# A nanobody against a Halomonas DUF302 protein

Our starting design was a 121-residue nanobody that sat against a mostly helical, acidic patch on its target, a DUF302 domain-containing protein from Halomonas sp.

The target sequence: MSWLLEALREAVEAEGMFIVTEAGPTEAAANRGVVIPGNRVIGVFRNDYAVEILRLSVPAMVEAPIRFYVTENEDGSATPSWKTPSHVLAPYLEEGGDALAEIGHELDAVFDAIAHRAVERID

The starting nanobody: QVQLVESGGGSVQAGGSLRLSCAASGVTVSKYRIGWFRQAPGKQREFVAAIYNSAGSTYYADSVKGRFTITRDNAKNTMYLQMDSLKPEDTAVYYCNARPLGSFSPEYYYWGQGTQVTVSS

The two are predicted to dock like this:
């Protein structure tokens, strides 16, 4: 679990993005005596994307930061998953048009590169 | 530095096909978005298609979706736009364009010199 999180942090930085939020229930549950598998949400963002999205659709900013999800498997390994940025932004395309859709697909490539880099570091 | 050279334009009858090429140099694929734009006489330049450096992700303007296909040959650092079922409204100068990822100021955009596509009815 912690090795994937470290690899993901390094991959986010290497791909020129920032981790701006991080949350998960596992430590809080453990503090009150409840054991659950590792579970972490990692918000990834960059201000120049934020400003451009905001110019195209103010409501779309509710979706920022776009997030990776890291879950612990039964064998102790970890799995990263995420909704693609293009999928996340799709509800706002009537307002944001092709420009917003392009940002979504550009970020798809960035998130995919982050995930592949992080996974390669684990094994 | 960055150079983009378009080719493959020409004249064709409505319903015909053309294949455009964009040869790029000085571009780091992981750091640039590369795509196609077009400009018809008296109109503003408009987005046509782009390909992104992941799993073959592509995006098309609604006006060309289903008729145009963008592909990339990384070994040749070249992108292609296959244009099928061409219509007179596709007549325009077609430009290849590159910008750094996350850059939205026009001063950071690199443009080719353009290639003319003319579709006769």
């Amino acid at each position: 679990m912690s090795w994937l999180l470290e690899a993901l942090r390094e991959a986010v930085e290497a791909e020129g993005m920032f981790i701006v939020t991080e949350a998960g229930p596992t430590e809080a549950a453990a503090n009150r005596g409840v054991v659950i598998p590792g579970n972490r949400v990692i918000g990834v963002f960059r201000n120049d994307y934020a400003v451009e999205i905001l110019r195209l659709s103010v409501p779309a900013m509710v979706e920022a930061p776009i997030r990776f999800y890291v879950t612990e498997n039964e064998d102790g390994s970890a799995t990263p998953s995420w909704k693609t940025p293009s999928h996340v932004l799709a509800p706002y395309l009537e307002e944001g048009g092709d420009a917003l859709a392009e940002i979504g697909h550009e970020l798809d490539a960035v998130f995919d590169a982050i995930a592949h880099r992080a996974v390669e570091r684990i094994d | 530095q960055v150079q983009l050279v378009e080719s493959g334009g020409g004249s064709v009858q409505a319903g015909g096909s053309l294949r455009l090429s964009c040869a790029a140099s000085g571009v780091t694929v992981s750091k640039y978005r590369i795509g196609w734009f077009r400009q018809a006489p008296g109109k503003q330049r408009e987005f046509v298609a782009a390909i992104y450096n992941s799993a073959g992700s592509t995006y098309y303007a609604d006006s060309v979706k289903g008729r145009f296909t963008i592909t990339r040959d990384n070994a040749k650092n070249t992108m292609y736009l296959q244009m099928d079922s061409l219509k007179p409204e596709d007549t325009a100068v077609y430009y290849c364009n590159a910008r750094p990822l996350g850059s939205f100021s026009p001063e950071y955009y690199y443009w080719g010199q353009g290639t003319q596509v003319t579709v006769s009815s």

Every structure here was computed, and every outcome came from a model's assessment of the interface, with nothing measured. Numbering runs sequentially along each chain, without an antibody scheme.

The binder's Arg33, in CDR1, and Arg99, in CDR3, formed salt bridges to target Glu102 and Glu106, respectively. Its framework Phe47 and CDR2 residues Tyr52 and Tyr59 lay along the target helix from Asp98 to Glu106. In CDR3, Leu101 and Gly102 met target Glu106, while Gly102 and Phe104 reached across to target Tyr49.

## Trial 1: Position 55

We began with Ala55 to Leu in CDR2, where the alanine just grazed target Asp112. The variant was predicted to bind about as well, so the start remained our working design. Leucine rested against target Asp112, Ala113 and His116, and its neighbours gained contact with target Ala109. However, binder Tyr59 lost its hold on target Asp98, which may have cancelled those gains.

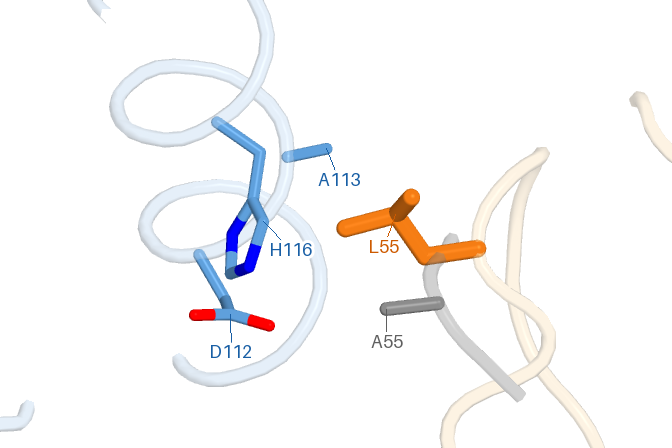
Ala55 to Leu, with the old binder laid onto the new pose, shows the old side chain in gray, the new in orange, and target Asp112, Ala113 and His116 in blue. Throughout, dashed lines are the polar contacts of just the one model drawn; the text counts only contacts that most of the models share.

## Trial 2: Positions 54 and 101

Next came Ser54 to Ile and Leu101 to Pro. The serine had brushed target Ala109, and the leucine had leaned on target Glu106. The pair greatly weakened predicted binding, and the model could not place the nanobody reliably. Proline restricts the backbone and may have distorted CDR3, although neither replacement was tested alone.

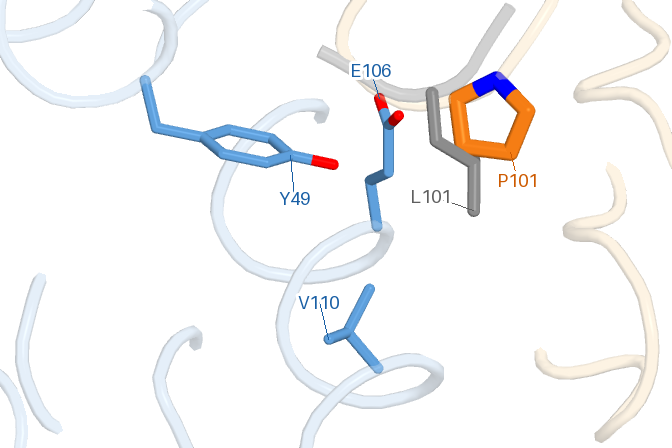
Leu101 to Pro is shown with target Tyr49, Glu106 and Val110.

## Trial 3: Positions 33, 58 and 59

This trial combined Arg33 to Tyr, Thr58 to Ser and Tyr59 to Trp. Arg33 had paired with target Glu102, Thr58 had skimmed target His105, and Tyr59 had covered target Asp98, Ala101, Glu102 and His105. In the prediction, the combination appeared to compromise binding severely. No dependable pose emerged, perhaps because tyrosine could not supply arginine's charge or tryptophan was too bulky.

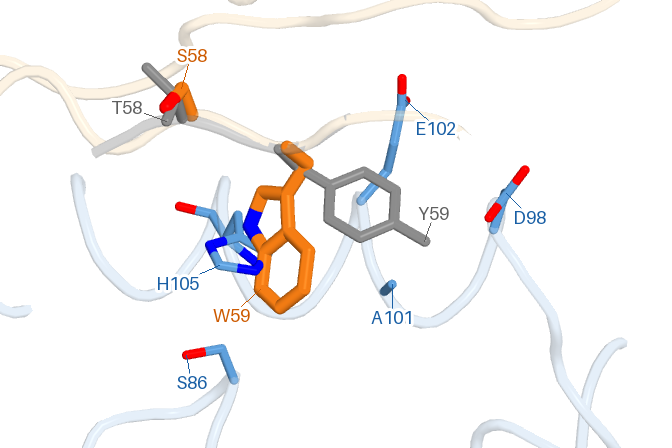
Tyr59 to Trp and Thr58 to Ser are laid onto the earlier pose near target Asp98, Ala101, Glu102 and His105.

## Trial 4: Positions 33 and 53

Arg33 to His changed the partner of target Glu102, and Asn53 to Asp changed a residue at the edge of target Ala109. Under these replacements, predicted affinity fell steeply and the pose became uncertain. Histidine is shorter and mostly neutral, and aspartate is negative, so either could have suited this acidic surface poorly.

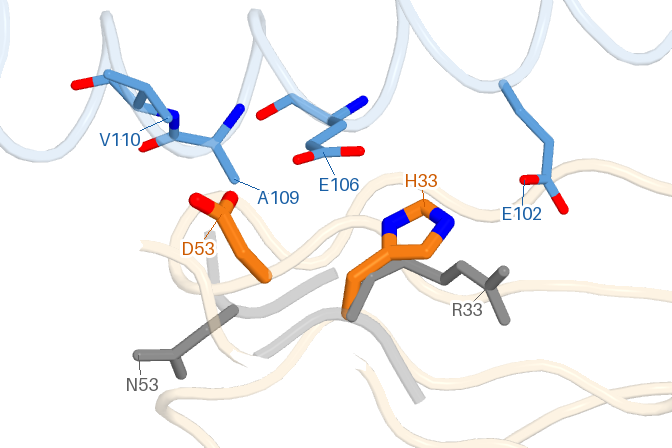
Arg33 to His and Asn53 to Asp are laid onto the earlier pose beside target Glu102, Glu106, Ala109 and Val110.

## Trial 5: Positions 99 and 102

In CDR3, Arg99 to Lys came with Gly102 to Leu. Arginine had formed a salt bridge to target Glu106, and the glycine backbone had hydrogen-bonded to target Tyr49 and Glu106. Predicted binding improved, and this became the working design.

Lysine kept the salt bridge. The Leu102 backbone bonded to target Arg46 and Glu106, and the residue nestled against target Glu106, Leu107 and Val110. Binder Arg33 and Phe104 picked up target Glu106 and Asp48, respectively, while binder Tyr59 slipped off target Glu102. Covering nonpolar surface beyond glycine's reach plausibly helped, though the replacements arrived together.

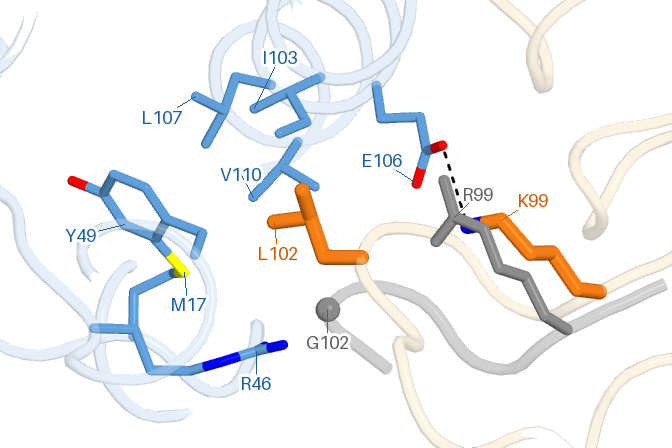
Gly102 to Leu and Arg99 to Lys are shown with target Arg46, Tyr49, Glu106, Leu107 and Val110.

## Trial 6: Position 29

Val29 to Leu enlarged a CDR1 residue that had no lasting contact with the target. The variant was predicted to bind far worse and had no clear pose. Contacts did not explain this, though leucine may have disturbed the loop's own packing.

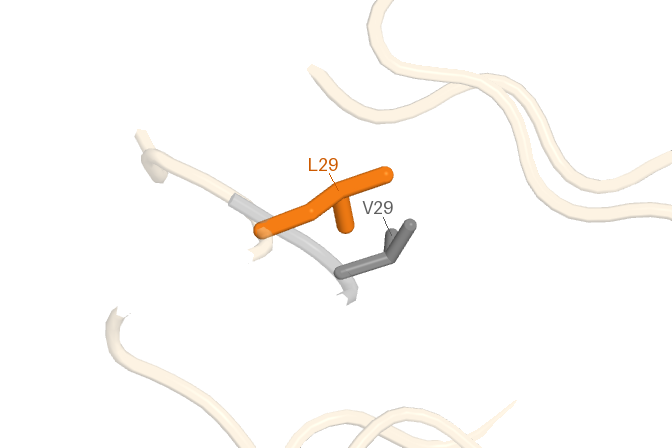
Val29 to Leu is shown with no target residue close enough to draw.

## Trial 7: Position 53

Asn53 to Gly removed a CDR2 side chain that only grazed target Ala109. It sharply weakened modelled binding, leaving the nanobody's placement in doubt. So faint a contact hardly explained the loss, and the loop may have behaved differently with glycine in this particular sequence.

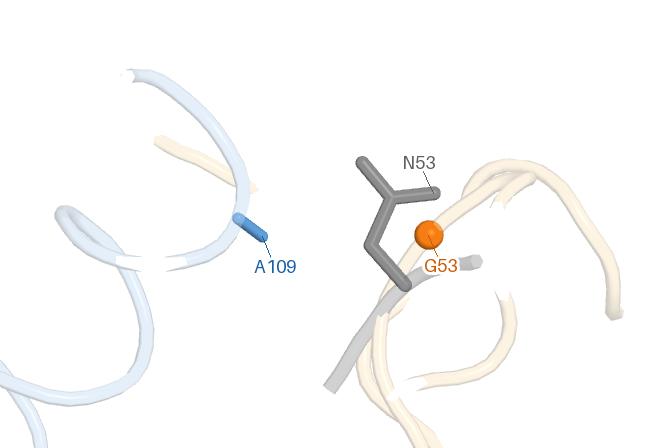
Asn53 to Gly is shown beside target Ala109.

## Trial 8: Position 102

Leu102 to Gly took away the side chain lying against target Glu106, Leu107 and Val110. In the model, this appeared to cut binding drastically, and no trustworthy pose remained. Because binder Lys99 stayed, this trial isolated the leucine and suggested that its nonpolar contacts mattered, at least alongside lysine.

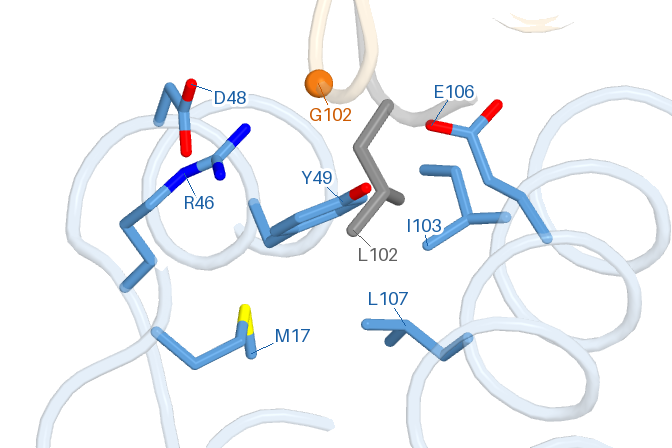
Leu102 to Gly is shown with target Arg46, Tyr49, Ile103, Glu106 and Leu107.

## Trial 9: Position 54

Ser54 to Asp added a charge at a CDR2 position that by then had no regular target contact. Predicted affinity held steady, and the working design kept its serine. Aspartate also stayed clear of the target, probably explaining why its charge was tolerated.

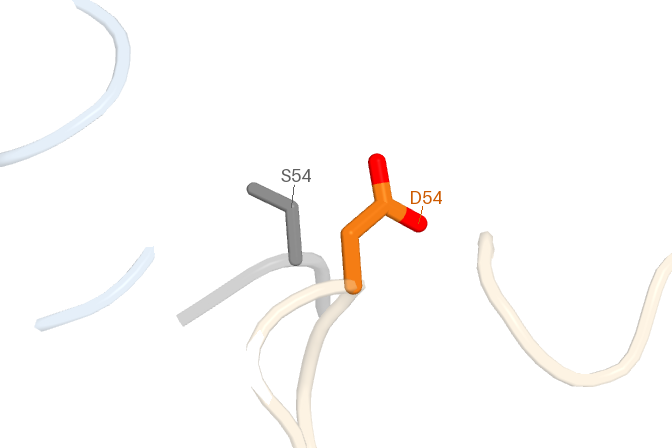
Ser54 to Asp is shown with no target residue within drawing distance.

## Trial 10: Positions 101 and 104

Leu101 to Ile was paired with Phe104 to Lys. The leucine had touched target Glu106 and Val110, and the phenylalanine had sat against target Asp48, Tyr49, Glu52 and Ile103. Computed binding was much weaker than the working design's, with no settled pose. Despite the nearby acids, lysine may have been a poor substitute for a broad ring, though isoleucine's branching could also have hurt.

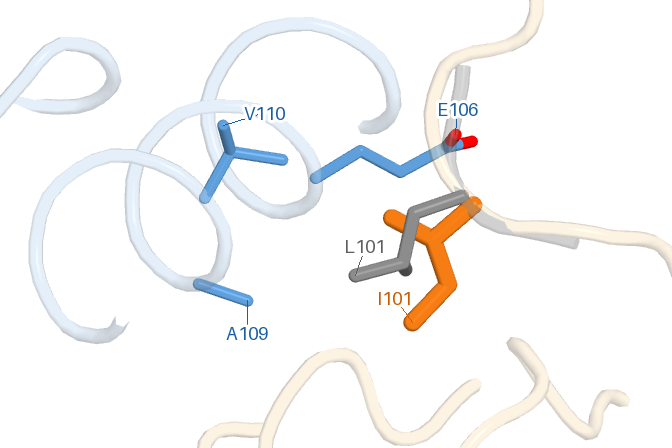
Leu101 to Ile is laid onto the earlier pose beside target Glu106, Ala109 and Val110.

## Trial 11: Positions 33, 58 and 59

Here we had Arg33 to Phe, Thr58 to Ala and Tyr59 to Met. Arginine had engaged target Glu102 and Glu106, threonine had brushed target His105, and tyrosine had covered target Asp98, Ala101 and His105. The variant was predicted to bind far worse and could not be placed with confidence. The new side chains could supply neither arginine's salt bridge nor tyrosine's hydroxyl, and either loss could have contributed.

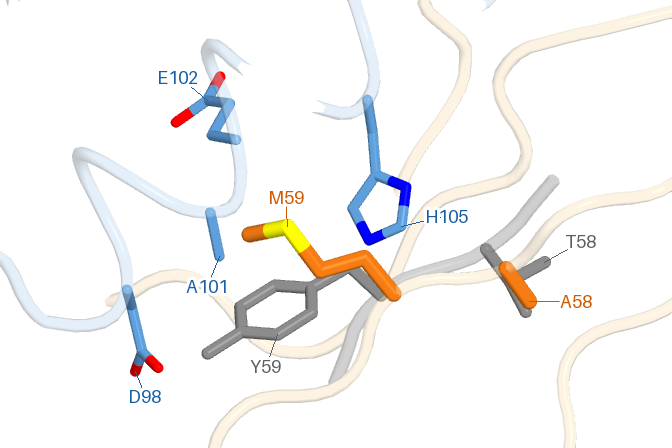
Tyr59 to Met and Thr58 to Ala are shown with target Asp98, Ala101, Glu102 and His105.

## Trial 12: Positions 28, 54 and 108

Thr28 to Ile, Ser54 to Asp and Tyr108 to Asp changed a residue in each CDR, none in steady contact with the target. Together they strengthened predicted binding, and all entered the working design. The new residues made no lasting contacts either, so the interface offered no explanation. Asp54 alone had been neutral, which pointed toward the other replacements or the combination.

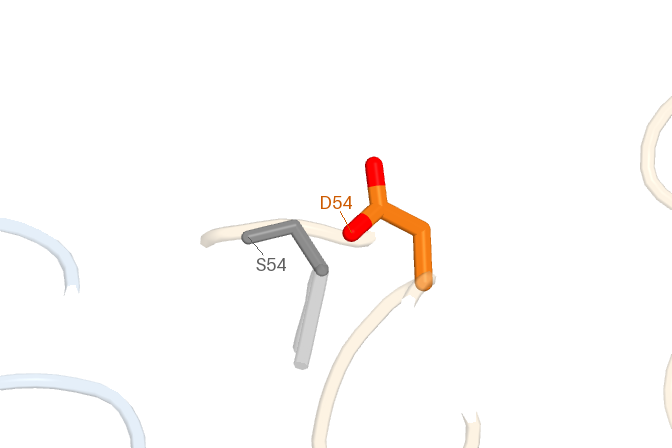
Ser54 to Asp is shown without target residues, none being near enough to draw.

## Trial 13: Position 53

Asn53 to Gly was then tried on this working design, where the asparagine still skimmed target Ala109. In the prediction, it appeared to boost binding, and it was carried forward. Glycine made the same faint contact, so contacts could not explain the contrast with trial 7. Its effect apparently depended on the replacements from trial 12, perhaps because glycine allowed a turn that suited the neighbouring Asp54.

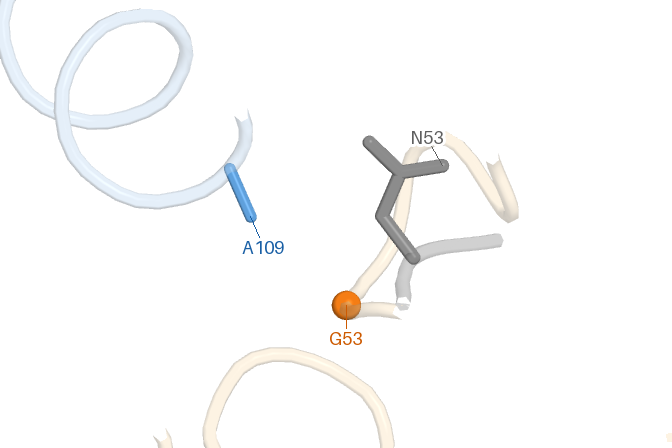
Asn53 to Gly is shown near target Ala109.

## Trial 14: Positions 52, 100 and 101

Tyr52 to Lys came with Pro100 to Phe and Leu101 to Phe. Tyrosine had hydrogen-bonded to target Glu102 and also lain against target His105 and Glu106. Proline had grazed target Glu106, and leucine had covered target Glu106, Ala109 and Val110. Under these replacements, computed affinity dropped a long way, with no reliable pose. Losing the tyrosine ring or crowding CDR3 may have outweighed any benefit from positive charge.

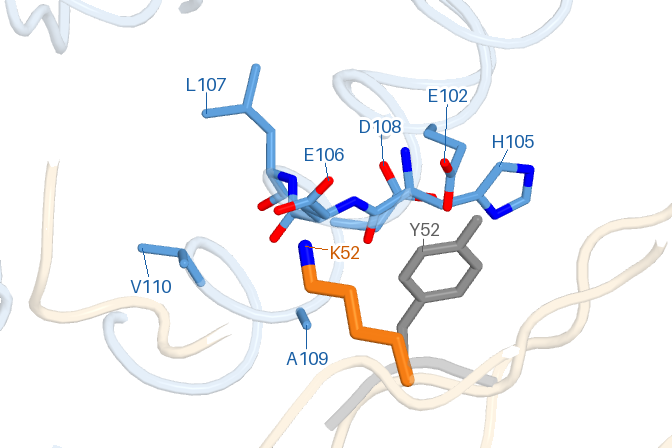
Tyr52 to Lys is laid onto the earlier pose near target Glu102, His105, Glu106 and Ala109.

## Trial 15: Positions 58 and 59

Thr58 to Val and Tyr59 to Ala altered a light contact with target His105 and the tyrosine that hydrogen-bonded to target Asp98. Predicted binding came out far weaker than the working design's.

Alanine still touched target His105 but reached neither Asp98 nor Ala101. Binder Phe47 also came away from target Asp98 and Glu102, and binder Lys31 sat near the like charge of target Arg117. The tyrosine had probably helped seat this end of the interface, though valine's share was not isolated.

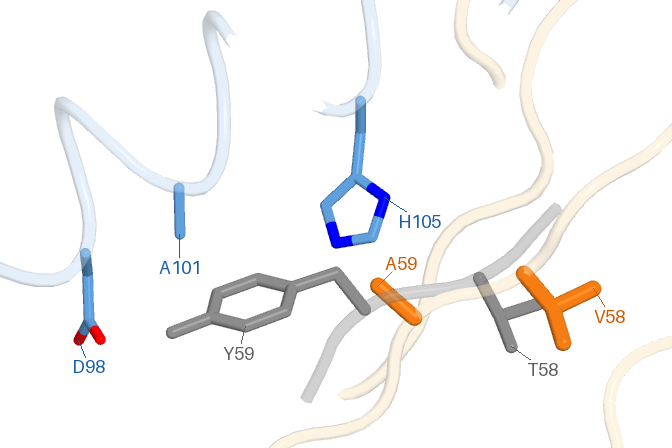
Tyr59 to Ala and Thr58 to Val are shown with target Asp98, Ala101 and His105.

## Trial 16: Positions 33, 53 and 59

Arg33 to Asn, Gly53 to Val and Tyr59 to Lys changed the residues meeting target Glu102, Ala109 and Asp98, respectively. The variant was predicted to bind much worse, and its pose was unresolved. A lost salt bridge, a stiffer loop and a missing ring were all possible causes.

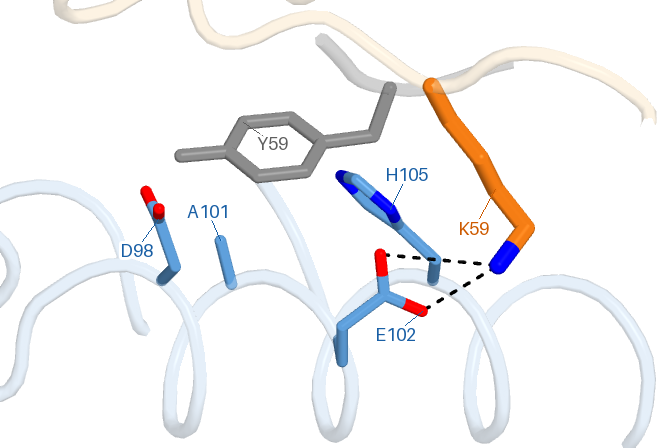
Tyr59 to Lys is shown with target Asp98, Ala101, Glu102 and His105.

## Trial 17: Positions 52 and 101

Tyr52 to Leu and Leu101 to Pro changed residues that together lined the target helix from Glu102 to Val110. The pair greatly weakened expected binding and yielded no convincing pose. Leucine lacked tyrosine's hydroxyl, and proline may have reshaped CDR3, as suspected in trial 2, but their effects could not be separated.

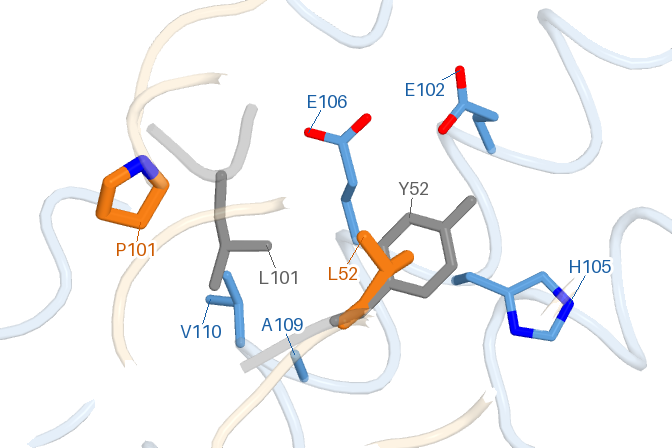
Tyr52 to Leu and Leu101 to Pro are laid onto the earlier pose beside target Glu102, His105, Glu106, Ala109 and Val110.

## What the predictions favored

The best design came from trial 13 and was predicted to bind far better than the start. It carried Thr28 to Ile, Asn53 to Gly, Ser54 to Asp, Arg99 to Lys, Gly102 to Leu and Tyr108 to Asp.

Its sequence: QVQLVESGGGSVQAGGSLRLSCAASGVIVSKYRIGWFRQAPGKQREFVAAIYGDAGSTYYADSVKGRFTITRDNAKNTMYLQMDSLKPEDTAVYYCNAKPLLSFSPEDYYWGQGTQVTVSS

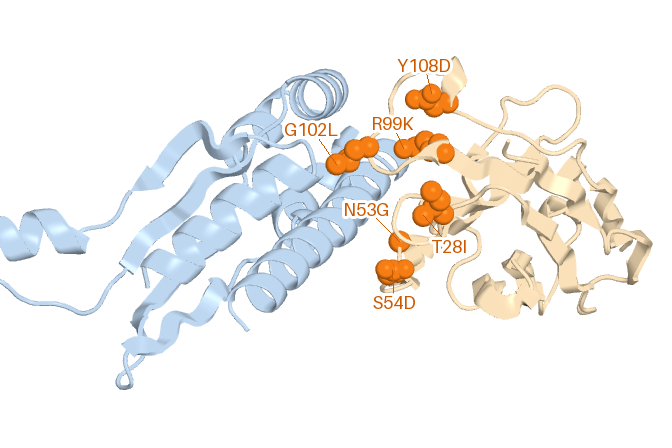
The whole final complex shows the target in pale blue and the binder in pale orange, with side chains that differ from the start as orange spheres.

The predictions favored positive side chains at binder positions 33 and 99, facing target Glu102 and Glu106. Around those salt bridges they favored aromatic rings, with binder Phe47, Tyr52 and Tyr59 along the helix and the tyrosines hydrogen-bonding to target Glu102 and Asp98. In CDR3 they favored nonpolar bulk, with Leu101 and Leu102 covering target Leu107, Ala109 and Val110, and Phe104 against target Tyr49 and Ile103. Of these, only Leu102 was tested alone, so the others rested on modelled contacts or combined replacements.

The designs to avoid, by these predictions, were those that removed the charge at binder position 33, replaced the rings at 52, 59 or 104, or gave up either CDR3 leucine. Positions with little or no target contact also called for care: leucine at binder position 29 was very costly, and glycine at 53 was favored only after other loop residues had changed.